# A nanobody against a halobacterial output domain

The target was a halobacterial output domain-containing protein from Halobacteria, possibly a single domain of the full protein.

Target sequence: MTERDDSTLAKSTEYGYDGRISPSVAVVLGIAEHEQCDPDILDFTLYEFVDPDALDSLVRGNHRLETNSTEVKVIVDDYDVSVQGDTVVVTDRTH

Starting nanobody: QVQLQESGGGLVQAGGSLRLSCAASGNPYDLRTMGWYRQAPGKEREFVAAINNYGNTSYADSVKGRFTISRDNAKNTVYLQMNSLKPEDTAVYYCASRIGRYWGQGTQVTVSS

The site was strongly acidic. It comprised a target loop running from Q36 to T45, the adjacent helix residue E35, the loop pair D77 and D78, and D92 on a strand. All structures and binding outcomes described here were computed, not measured. Each mutant was built on and compared with the baseline, meaning the best design up to that point, and every edit was to the binder.

## CDR1, CDR2 and the target's aspartates

Y29H replaced a CDR1 tyrosine that hydrogen-bonded to target D77 and D78 and lay against D78. Predicted affinity rose sharply, and this mutant became the baseline. H29 kept only the D78 contacts, while binder R32 gained a salt bridge to D78. The smaller ring may have given that arginine room to reach both aspartates.

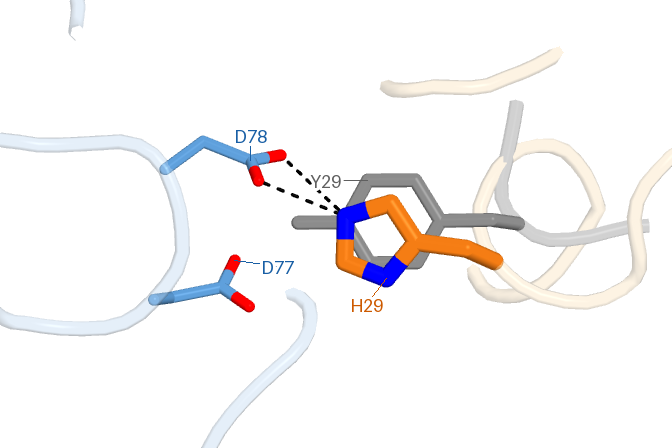
Y29H beside target D77 and D78, with the old side chain gray, the new one orange and target residues blue. In every panel, a dashed line is a polar contact in that particular model; some don't hold up in repeat predictions, and the text doesn't count them.

R32N/N56K changed that arginine, which also contacted target D43, and a CDR2 asparagine bonded to the backbone of target D40. The mutant was a far poorer predicted binder and could not be placed reliably on the target. Losing two salt bridges was a plausible cause, although the lysine may have contributed.

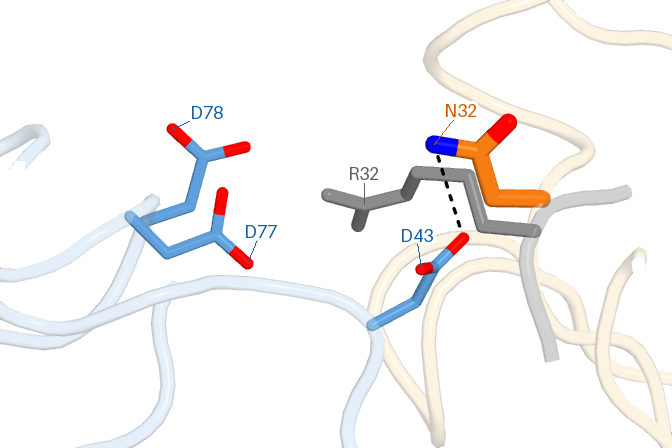
R32N with target D43, D77 and D78.

N53S altered a CDR2 residue that had no consistent target contact. Predicted binding improved, and the edit was kept. S53 hydrogen-bonded to target D43 through both backbone and side chain, while binder N52 settled against D43 and binder T33 lost its bonds to it. The short hydroxyl side chain probably fitted beside the carboxylate better than the amide had.

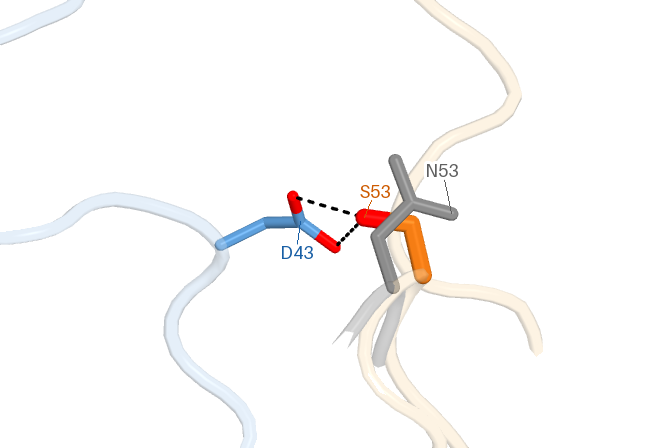
N53S with target D43.

H29E/N52T replaced the histidine bonded to target D78 and a CDR2 asparagine that bonded to the target backbone at D40 and L42 while touching I41 and D43. Predicted affinity fell steeply, and no dependable binding geometry emerged. Glutamate may have been repelled by D78, and threonine may have been too short to reach the backbone, but the effects could not be separated.

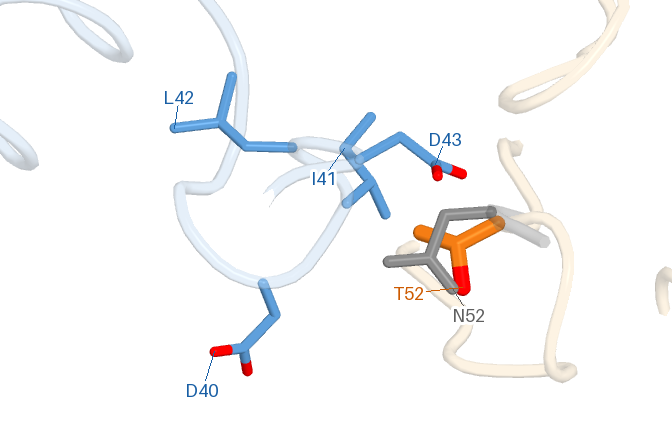
N52T, overlaid on the baseline pose, with target D40, I41, L42 and D43.

## The charged contacts and the loop backbone

R32F/R98L put hydrophobic residues in place of two arginines: R32, paired with target D77 and D78, and R98 in CDR3, paired with D78. The combination was predicted to destabilize the complex greatly, and the binder's placement became uncertain. The two carboxylates had presumably been left without compensating positive charge.

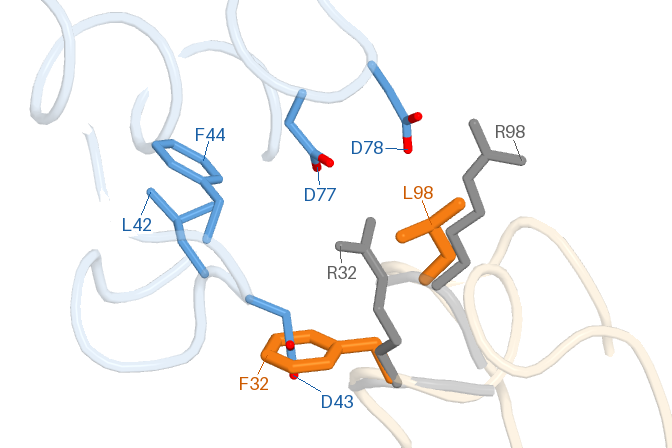
R32F/R98L, overlaid on the baseline pose, with target L42, D43, F44, D77 and D78.

R32G/N52D removed the side chain bridging target D77 and D78 and made an acid of the amide bonded to the target backbone at D40 and L42. Predicted binding was much reduced, with no convincing arrangement of the complex. Either edit could have been responsible: glycine cannot form those salt bridges, and a charged aspartate side chain cannot donate hydrogen bonds to backbone carbonyls.

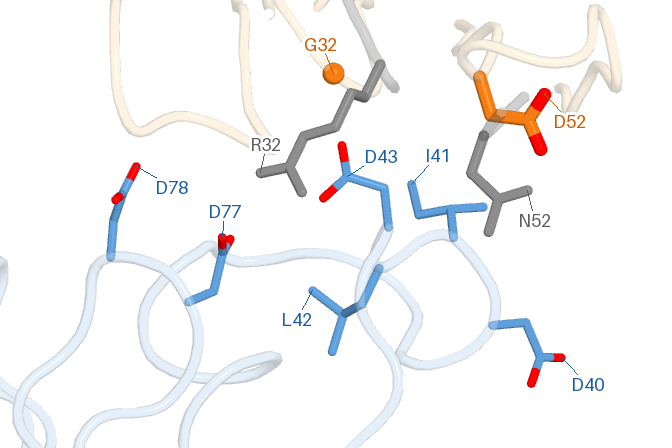
R32G/N52D with target D40 through D43, D77 and D78.

R101V changed a CDR3 arginine that formed salt bridges with target E35 and D92 but also sat near the positive target R4. Predicted affinity dropped markedly. The valine only grazed R4, and the binder shifted. The two attractions had apparently outweighed any repulsion between the arginines.

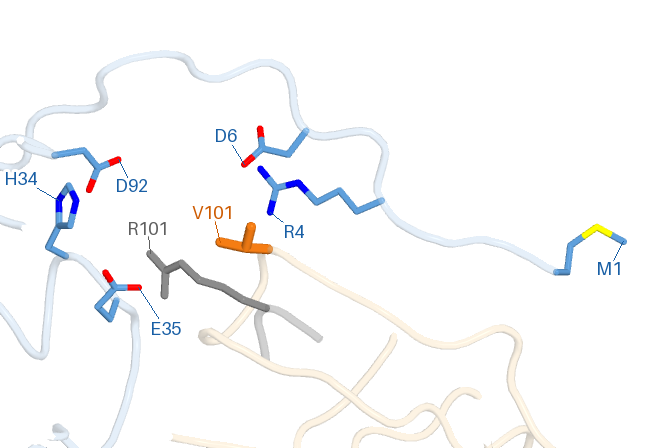
R101V with target R4, E35, D92 and their neighbors.

N52L exchanged the asparagine bonded to the target backbone at D40 and L42 for a nonpolar residue of similar size. This was a much poorer predicted binder. Leucine still touched target I41 and D43, but both hydrogen bonds vanished and the binder moved, rearranging nearby contacts. Filling the space was seemingly no substitute for the amide's bonds.

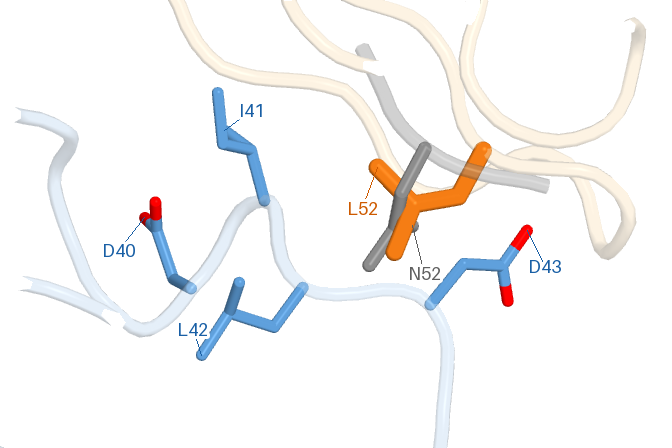
N52L with target D40, I41, L42 and D43.

R98K/G100R edited two CDR3 residues, an arginine paired with target D78 and a glycine with no regular contact. Predicted affinity rose, and both edits entered the baseline. K98 preserved the salt bridge, R100 rested against target Q36, and binder T33 regained a hydrogen bond to target D43. Extra contact and positive charge likely suited the acidic surface, though neither edit was tested alone.

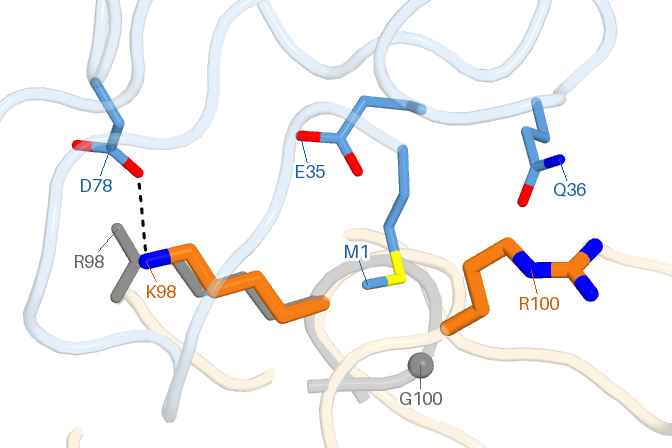
R98K/G100R with target M1, E35, Q36 and D78.

## Around target D43 and E35

S53W introduced a bulky ring where serine made two hydrogen bonds to target D43. Predicted binding was reduced. W53 retained only the bond from its backbone, and new bonds from binder T33 and R100 apparently did not compensate. As with the original asparagine, the comparison suggested that a small hydroxyl suited this position.

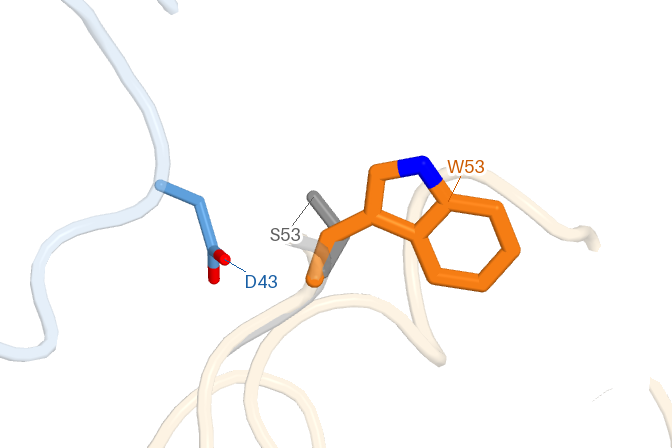
S53W with target D43.

R32H changed only the arginine that bridged target D77 and D78 and bonded to the D43 backbone. The edit was predicted to destabilize the complex. Histidine still lay against D43 but made none of those bonds, and binder T33 lost its bond to D43. Being shorter and mostly neutral, histidine probably lacked both the reach and the charge.

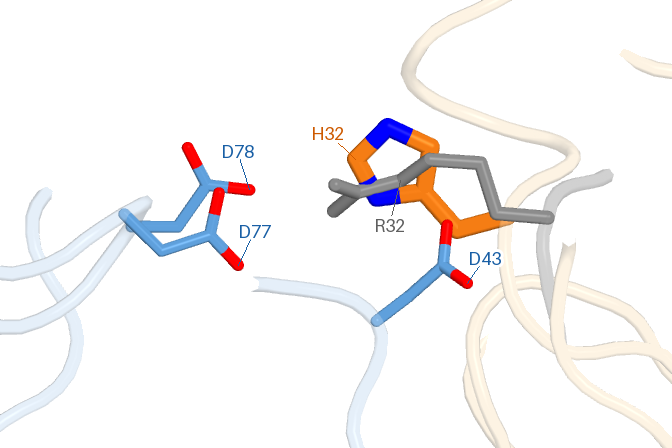
R32H with target D43, D77 and D78.

T57L/I99D altered a CDR2 threonine that just brushed target I41 and a CDR3 isoleucine nestled against target E35 and C37. Predicted affinity fell a long way. L57 remained peripheral, D99 scarcely reached target R4 and E35, and the binder shifted, losing packing on I41 and the salt bridge from its R101 to E35. Repulsion between D99 and E35 seemed the likelier cause, but it was not isolated.

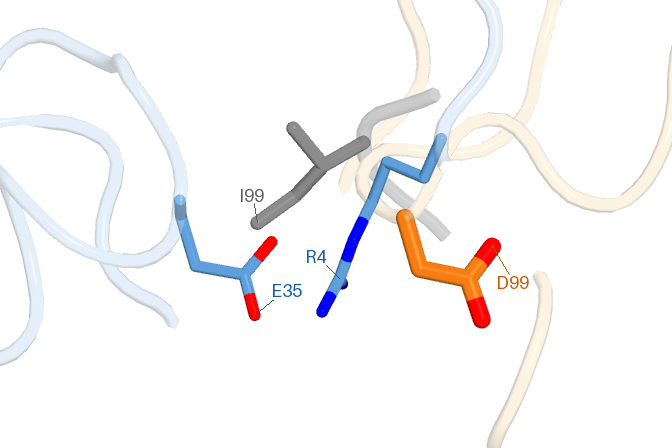
I99D with target R4 and E35, the baseline binder overlaid on the new pose.

I99H placed a polar ring at the same contact with target E35 and C37. Predicted binding was essentially unchanged, so isoleucine stayed. H99 packed against E35 alone, and binder T33, N56 and R100 gained hydrogen bonds while T33 lost its packing on target I41. These changes may have balanced, suggesting that position 99 did not strictly need a hydrophobic residue.

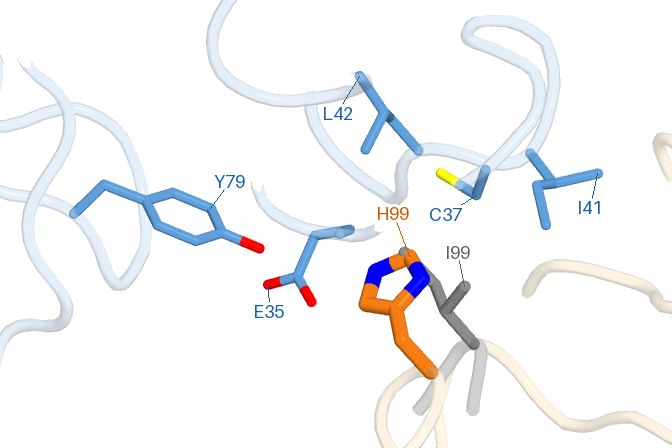
I99H with target E35, C37, I41, L42 and Y79.

## Along the target loop from D40 to T45

N52Y substituted an aromatic ring for the amide that held the target backbone at D40 and L42 and touched I41. The result was a far poorer predicted binder, with no trustworthy placement. Tyrosine can donate a hydrogen bond, but its hydroxyl probably lay too far out to reproduce asparagine's geometry.

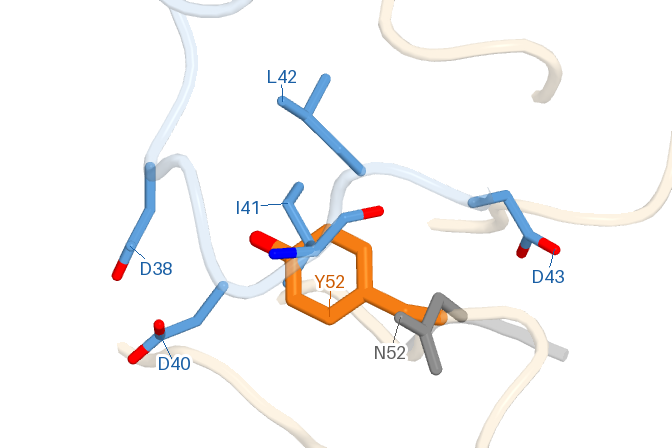
N52Y, overlaid on the baseline pose, with target D38 and D40 through D43.

Y54K replaced a CDR2 tyrosine that leaned on target D43. Predicted affinity held about level, and the edit was not kept. K54 hydrogen-bonded to target T45 instead, and binder R100 bonded to target Q36, perhaps an even trade for the lost packing.

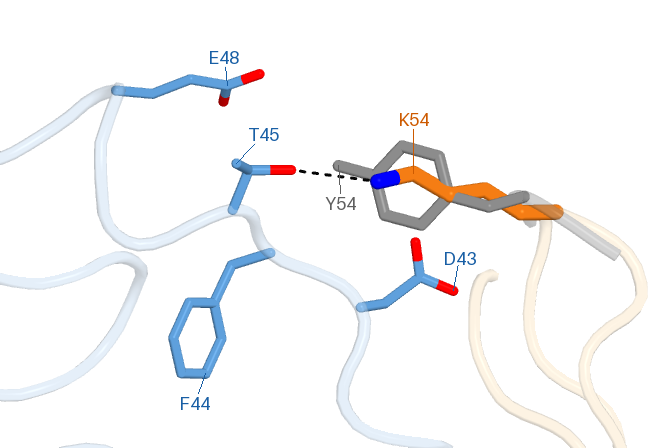
Y54K with target D43, F44, T45 and E48.

R32S shortened the residue linking target D77, D78 and the D43 backbone. Predicted affinity fell. Serine kept only the packing against D43, and binder T33 again lost its bond there. The resemblance to R32H supported the inference that arginine's length and charge mattered.

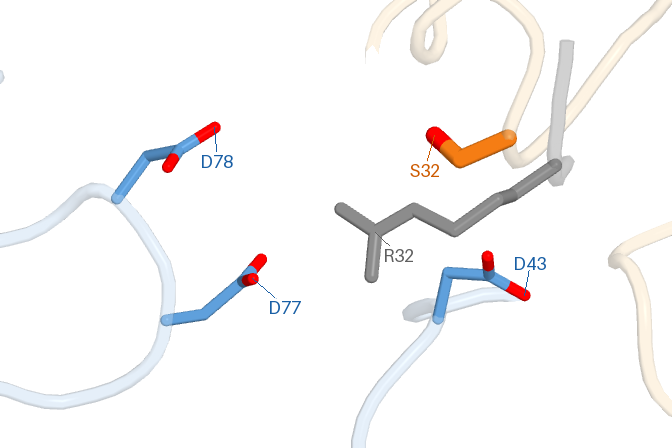
R32S with target D43, D77 and D78.

Y54R put arginine in place of the tyrosine resting on target D43. Predicted binding was about the same, and the baseline stood. R54 made only glancing contact with target D43 and T45, and the bond from binder T33 to D43 disappeared. Like lysine, it formed no salt bridge, which may explain why added charge brought no benefit here.

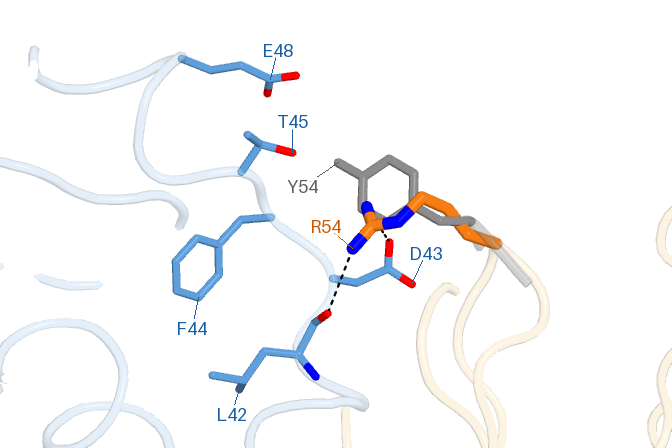
Y54R with target L42 through T45 and E48.

T33V swapped a hydroxyl for a methyl in a CDR1 residue that touched target I41 and hydrogen-bonded to its backbone and to target D43. Predicted affinity hardly moved, and threonine was retained. V33 lost those bonds but packed against D43, while binder R32 gained a salt bridge to D43 that possibly offset the loss.

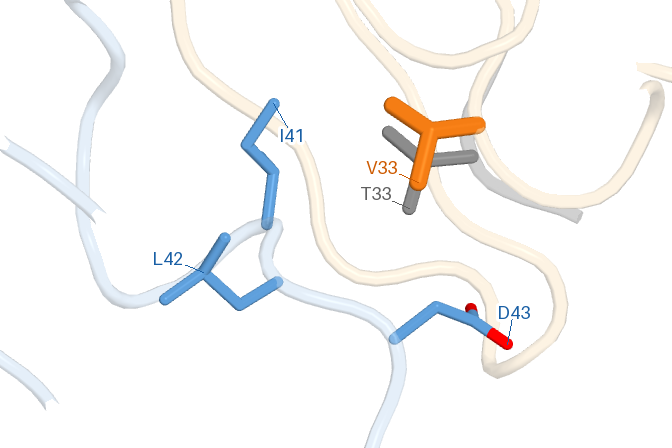
T33V with target I41, L42 and D43.

## The whole interface

The best design carried Y29H/N53S/R98K/G100R. It was a far better predicted binder than the starting nanobody, and its interface was modelled with confidence.

Final nanobody: QVQLQESGGGLVQAGGSLRLSCAASGNPHDLRTMGWYRQAPGKEREFVAAINSYGNTSYADSVKGRFTISRDNAKNTVYLQMNSLKPEDTAVYYCASKIRRYWGQGTQVTVSS

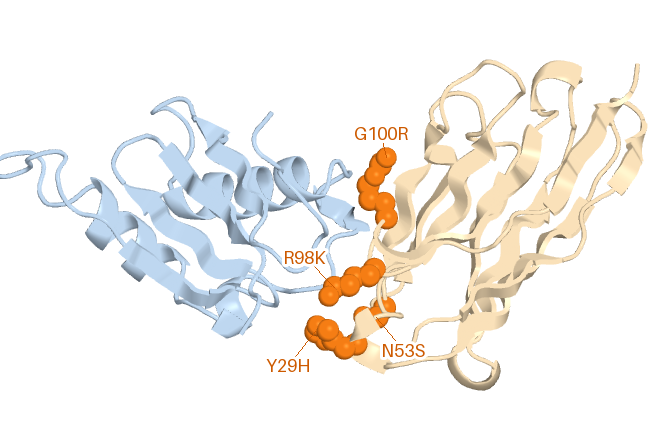
The final complex, with the target pale blue, the binder pale orange and the side chains changed by Y29H/N53S/R98K/G100R as orange spheres.

The predictions favored positive side chains placed directly against the target's acids: binder R32 at D77 and D78, K98 at D78, and R101 at E35 and D92. Binder R100, beside target Q36, was favored together with K98. Compact polar residues supplied hydrogen bonds, with binder H29 facing target D78, S53 facing D43, and N52 holding the backbone at D40 and L42. Binder positions 33, 54 and 99 were more forgiving, accepting valine, a basic residue and histidine, respectively.

The predictions argued against removing binder R32 or R101, replacing N52, or putting a bulky ring at position 53. Every mutant that added an acid also had much lower predicted affinity, although each carried a second edit. Overall, they favored a binder that paired its positive charges with specific carboxylates, met the target loop with small hydrogen-bond donors, and kept negative charge away from the interface.